Side-chain swaps in a minibinder against an SRPBCC family protein

The target is an SRPBCC family protein from Pseudomonadota: MALFETAARFDAPAPLVWSYVSWDGMPKLVEGGFFTSADFPAGPEIRPGALRRLSTPDGSFTERLEDYRAADFTYRYRMVDTGPFPLTDYEGIVAVTPAGSGCCLKFGHSATLIGLSAAEWETGWLAIEASVFDFIRRQTGG

The starting design is a 94-residue minibinder: SKSITQEMSVVVEDKNGKPLYLVPLTITVSNIDEKQDSDDIVKAMTKIMIVILEAIFEGKDEEIKKLMSEFAEKMKKKGFKADLEMRVEPLDSN

Folding the sequences together gives this model.
């Protein structure tokens, strides 16, 4: 079982940071180069059971929304088509928490890895998430 | 001045996948000029986090202490302040 969590602080207010990482905020990350495309195979409605398909040069994966609390800037999801990733039982959380005039963005996940060590998986994941943090910081001025 | 904070938290397991302990790490770089481009600082923070994460999985406690001290000195040489905090919290198996 791989279990990992990262977080970064931002000077920007929570709603602005949330707009980059919310369930339907993925077009901003596509524009940032983190995915080649994003679409919603079960339609655009944001509710438990919604599907989000994300594409990278290595393949596509599909996530299902499990719990969505927009007023609290948080959601939980799971990967229902793992695409190119050597894992099962991936569950993720995205949360943005106000902190003074700024906020804290958290990414968390758990997964069962197949033929890949936790060290290999989490160091690669950290590099990606850190790039996302950096992108958002540049877009929001801190 | 401004500061930048990044954090991670990882669970280390034994060879059979049993959770052993939680390792939270927080890195803050402060004394950054408000108008300064922080991109190089963020990249350095990310790089050291990756190296420390690898050392955590390898159980190299003395190397981790050395890495944290070296990063803090590197930031100080550039006129910044770096605070790195790591904890090792045993996971209760009850």
């Amino acid at each position: 079982m791989a279990l990992f969590e990262t977080a970064a602080r931002f000077d920007a207010p929570a709603p602005l940071v949330w707009s980059y990482v919310s369930w339907d905020g993925m077009p901003k990350l596509v524009e940032g180069g983190f995915f080649t495309s994003a679409d919603f195979p079960a339609g655009p409605e944001i509710r438990p059971g919604a599907l989000r398909r994300l594409s990278t040069p290595d393949g596509s994966f599909t996530e299902r929304l499990e719990d969505y609390r927009a007023a609290d800037f948080t959601y939980r999801y799971r990967m229902v088509d793992t695409g190119p990733f050597p894992l099962t039982d991936y569950e993720g959380i995205v949360a943005v928490t106000p902190a003074g005039s700024g906020c804290c963005l958290k990414f968390g996940h758990s997964a069962t890895l197949i033929g890949l060590s936790a060290a290999e998986w989490e160091t690669g994941w950290l590099a990606i998430e850190a790039s996302v943090f950096d992108f958002i910081r540049r877009q929001t001025g801190g | 001045s401004k500061s930048i904070t990044q954090e991670m938290s990882v669970v280390v397991e034994d060879k059979n996948g049993k959770p052993l302990y939680l390792v939270p790490l927080t890195i803050t770089v402060s004394n950054i000029d408000e108008k300064q481009d922080s991109d190089d600082i963020v990249k350095a923070m990310t790089k050291i986090m990756i190296v420390i994460l690898e050392a955590i999985f390898e159980g190299k406690d003395e190397e981790i202490k050395k890495l944290m001290s070296e990063f803090a000195e590197k930031m100080k040489k550039k006129g910044f302040k770096a605070d790195l905090e790591m904890r090792v919290e045993p996971l209760d198996s009850n």

All structures and outcomes here come from computed predictions of the interface, not from measurement.

1. If E13A/L53Q is made in the starting design, binding to the target is predicted to be far poorer. Binder E13, on the first strand, hydrogen-bonds to the backbone of target M1, while binder L53, on the first helix, rests against target F4, E122 and T123. The candidate cannot be placed reliably on the target. A polar amide may suit the leucine's site badly, but the effects of the two swaps cannot be separated.

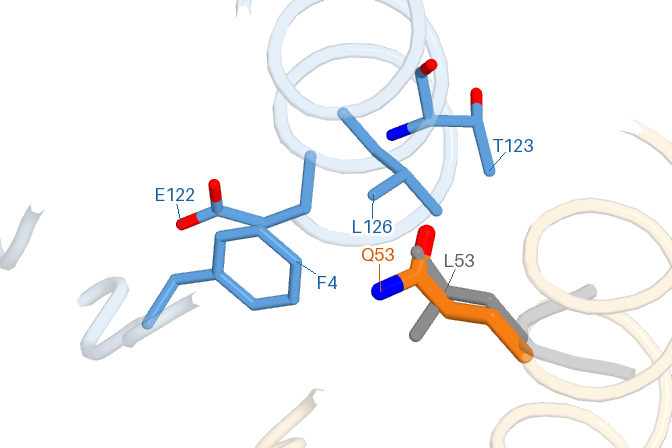
L53Q overlaid on the earlier pose, with the old side chain gray, the new one orange, and target F4, E122, T123 and L126 blue. Throughout, dashed lines are the polar contacts of just the one model drawn; some don't hold up in repeat predictions, and the text doesn't count them.

2. Predicted affinity following L53D, with the starting design still the reference, decreases sharply, and no dependable binding arrangement emerges. Aspartate probably costs twice: it removes hydrophobic contact with target F4 and brings a negative charge near target E122.

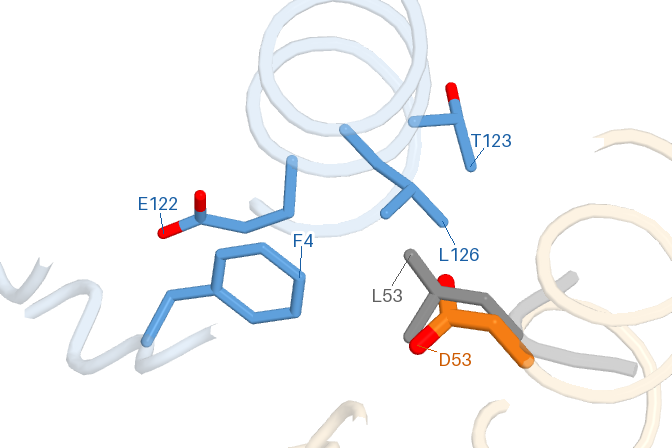
L53D overlaid on the earlier pose, beside target F4, E122, T123 and L126.

3. The modelled interaction between the target and the M8F candidate benefits. Methionine at this first-strand position touches only target F4, whereas phenylalanine also reaches target T6 and L126. The broad, rigid ring plausibly fills more of the space between the target's strand and helix. M8F is carried forward, and this candidate becomes the current lead.

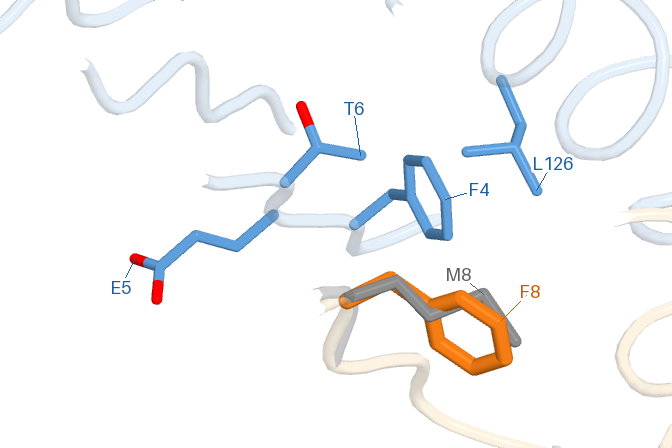
M8F with target F4, E5, T6 and L126.

4. The E7Q candidate is built from the current lead. Toward the target, it is predicted to be much the weaker binder. Binder E7 lies against target A7, and their backbones are hydrogen-bonded. Glutamine is similar in size and could make the same backbone bond, yet the binder's placement becomes uncertain. The contacts do not explain this.

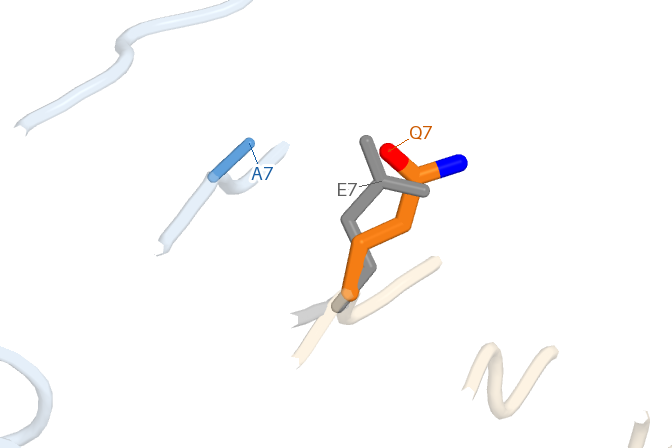
E7Q overlaid on the earlier pose, beside target A7.

5. Consider E7I, which is expected to worsen binding greatly. Isoleucine generally suits strands, but the pairing with target A7 gives way to an unreliable model. Both swaps at this position remove a negative charge, so the charge may matter, although E7 shows no charged partner on the target.

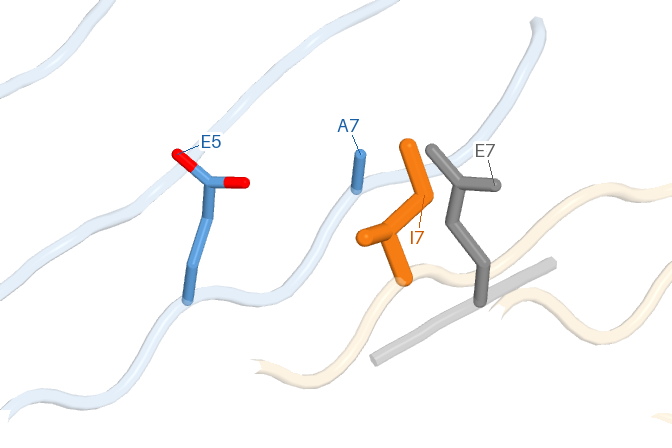
E7I with target E5 and A7.

6. If M49I/E54K is made, computed binding is far poorer. In the current lead's first helix, M49 meets target L126 and E54 meets target T123; the candidate has no trustworthy fit. One swap replaces a flexible side chain with a branched one and the other reverses a charge. Either or both could be responsible.

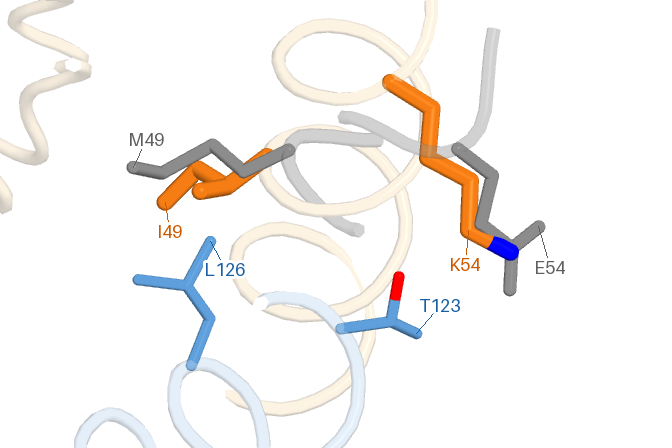
M49I/E54K with target T123 and L126.

7. Predicted affinity following F8L, relative to the current lead, decreases steeply. The ring that spans target F4, T6 and L126 is gone, and the binder no longer docks convincingly. Hydrophobicity alone seems insufficient: leucine may lack both the flat surface of phenylalanine and the flexible reach of the original methionine.

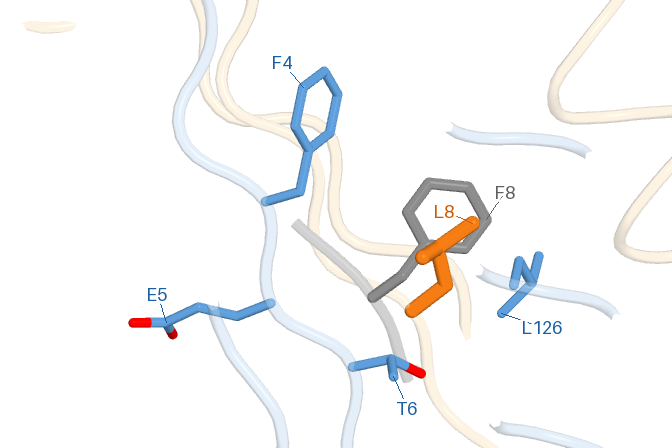
F8L with target F4, E5, T6 and L126.

8. The modelled interaction between the target and the F8L/E13D candidate suffers badly. Besides losing the ring, the binder has a shorter side chain where E13 reaches target M1, and its position is again unresolved. F8L alone causes a large predicted loss, so this says little about E13D.

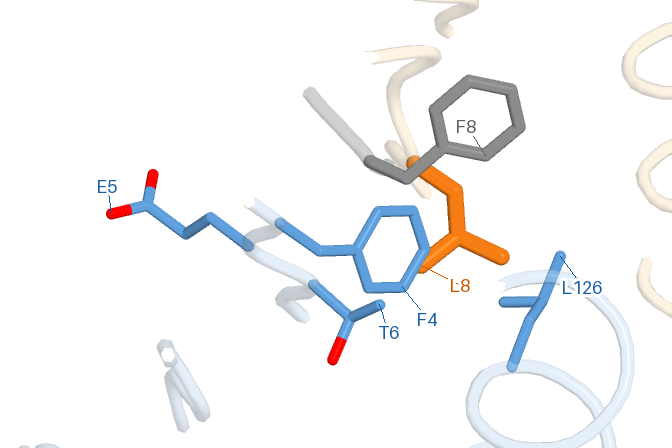
F8L overlaid on the earlier pose, beside target F4, E5, T6 and L126.

9. The V11F candidate is built from the current lead and is predicted to be the weaker binder. Like valine, phenylalanine at this first-strand position touches target L3 and shares a backbone hydrogen bond with it. However, binder E13 loses its hydrogen bond to target M1. The larger side chain may disturb this end of the strand while gaining no new partner.

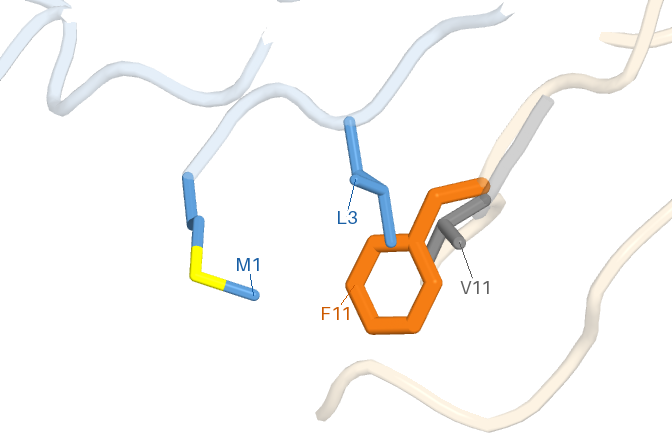
V11F with target M1 and L3.

10. Consider S1M/V10T, which is expected to improve binding greatly. Binder residue 1, in a loop, has no lasting target contact before or after. On the first strand, threonine keeps valine's branched shape and its contact with target F4, and adds a hydrogen bond to target E122. That bond is a plausible source of the gain, though neither swap is tested alone. The gain comes even though binder F8 loses touch with target T6 and L126, and binder E13 loses its hydrogen bond to target M1. Both swaps join M8F in the current lead.

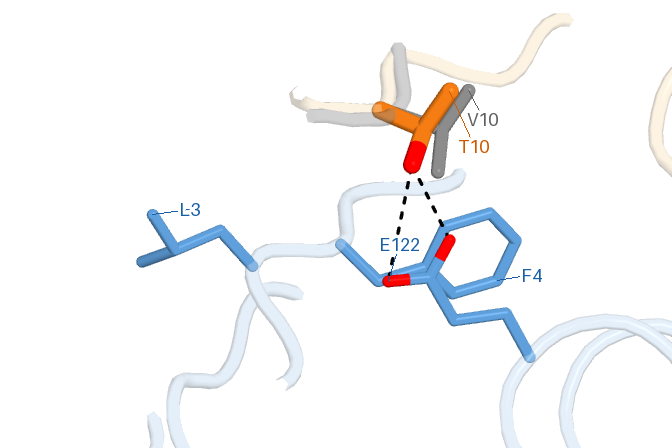
V10T with target L3, F4 and E122.

11. If V42A/L53A is made, binding is predicted to be far poorer. Both positions are on the binder's first helix, where V42 leans on target D134 and L53 on target F4, E122 and T123. With alanines there, no credible complex is found. Lost packing is the likely cause, but its division between the two sites is unknown.

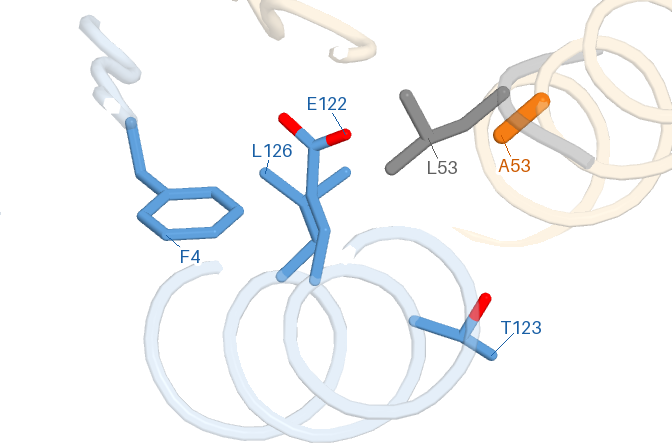
L53A with target F4, E122, T123 and L126.

12. Computed affinity following F57T falls far below that of the current lead. Binder F57, on the first helix, covers target A118, A119 and E122, while threonine reaches only A119. The backbone hydrogen bond between binder V11 and target L3 also disappears, suggesting that the large ring helps seat more than its immediate surroundings.

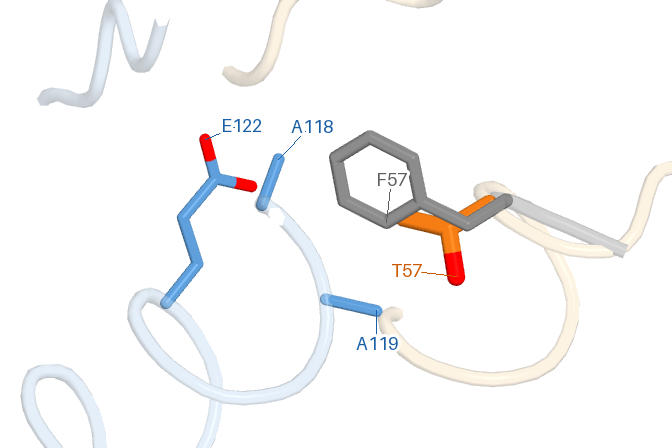
F57T with target A118, A119 and E122.

13. The predicted interaction between the target and the I4T/F57I candidate suffers heavily. The binder adopts a different pose: its residue 57 leaves the target helix and only grazes target E5, while residue 4, on the first strand, loses a marginal contact with target R137. This agrees with a need for the ring at 57, although I4T may contribute.

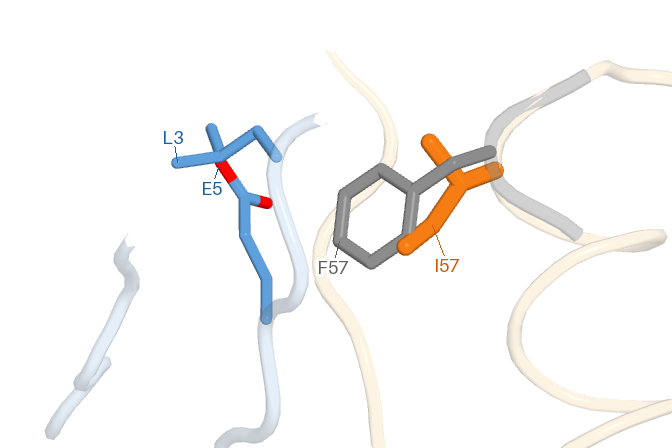
F57I with target L3 and E5, the old binder overlaid on the new pose.

14. The T26S candidate is built from the current lead. Toward the target, it is predicted to bind about as strongly. Position 26, on the binder's second strand, makes no persistent target contact with either side chain, which probably explains the tolerance. Binder E7 stops packing against target A7, at no evident cost. The swap is not kept.

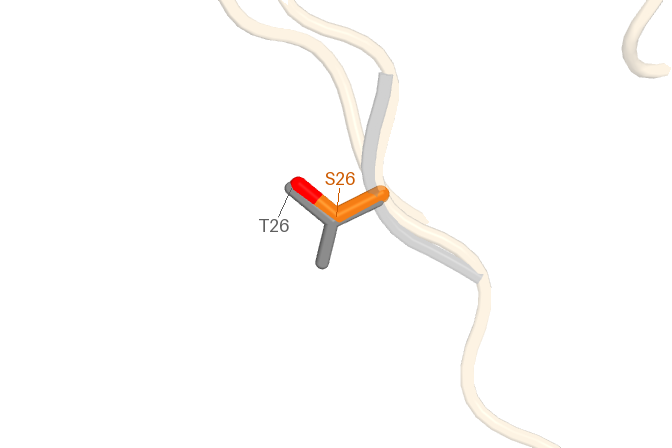
T26S, with no target residue near enough to draw.

15. Consider D40P, which is expected to worsen binding severely. Binder D40 has no stable contact with the target, yet the candidate's docking becomes unreliable. Proline lacks a backbone amide hydrogen and restricts backbone geometry, so it may distort the first helix, which carries much of the interface.

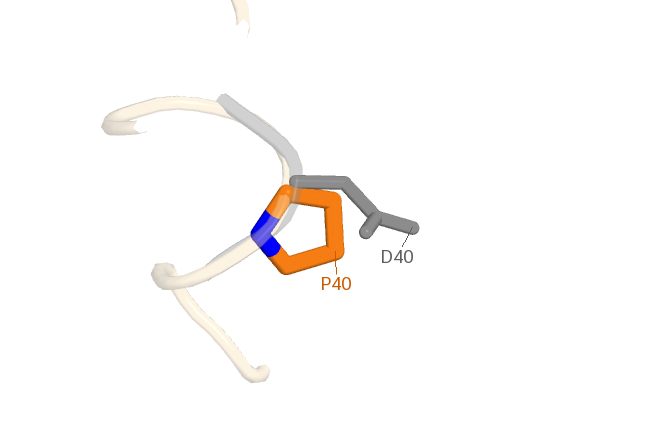
D40P overlaid on the earlier pose, with no target residue near enough to draw.

16. If T10N is made, modelled binding is far poorer. Binder T10 touches target F4 and hydrogen-bonds to target E122, whereas asparagine yields no well-defined complex. Polarity alone is apparently not enough. Valine and threonine both branch at the beta carbon, which favors strands and may provide a fit that asparagine lacks.

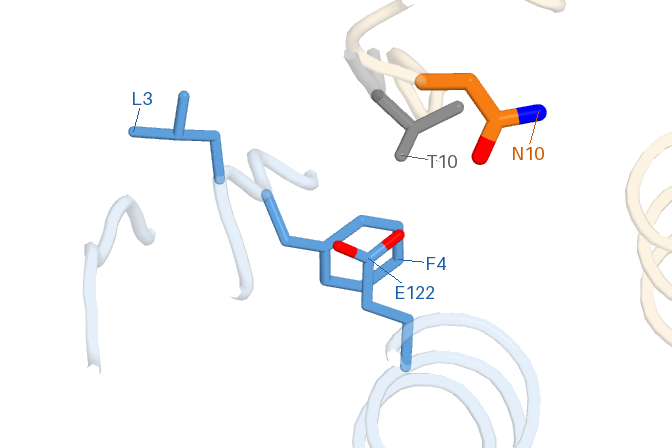
T10N overlaid on the earlier pose, beside target L3, F4 and E122.

The best design overall carries S1M/M8F/V10T, has a confidently modelled interface, and is predicted to bind far better than the start: MKSITQEFSTVVEDKNGKPLYLVPLTITVSNIDEKQDSDDIVKAMTKIMIVILEAIFEGKDEEIKKLMSEFAEKMKKKGFKADLEMRVEPLDSN

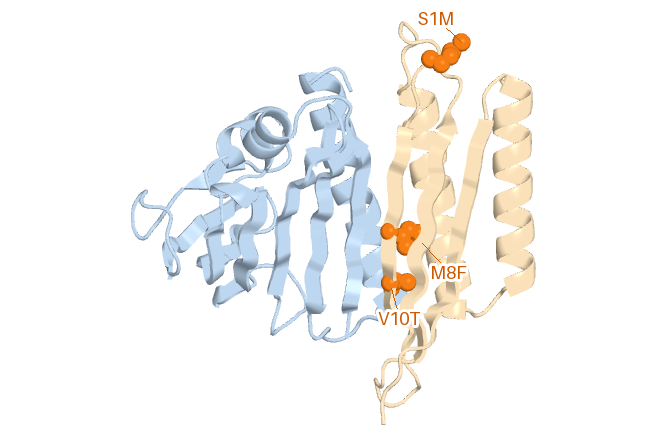
The final complex, with the target pale blue, the binder pale orange, and the side chains of S1M/M8F/V10T as orange spheres.

The predictions favor a binder that engages this target with both a strand and a helix. Along the strand, binder T5, E7, S9 and V11 form backbone hydrogen bonds with target R9, A7, E5 and L3, respectively. The preferred side chains are an aromatic ring at binder position 8, against target F4, and a small beta-branched residue at 10, where threonine can also hydrogen-bond to target E122. Glutamate is favored over glutamine or isoleucine at 7, and compact valine over phenylalanine at 11.

Along the helix, binder V42, T46, M49, I50, L53, E54 and F57 cover the target's helical surface from A118 to D134. The clearest preferences are for hydrophobic leucine at 53 and a large aromatic ring at 57; the other positions in this set are untested or changed only in pairs. The predictions argue against a negative charge at binder position 53, smaller side chains at 57, leucine at 8 and asparagine at 10. They also disfavor proline at 40, even though that helix position makes no lasting contact with the target.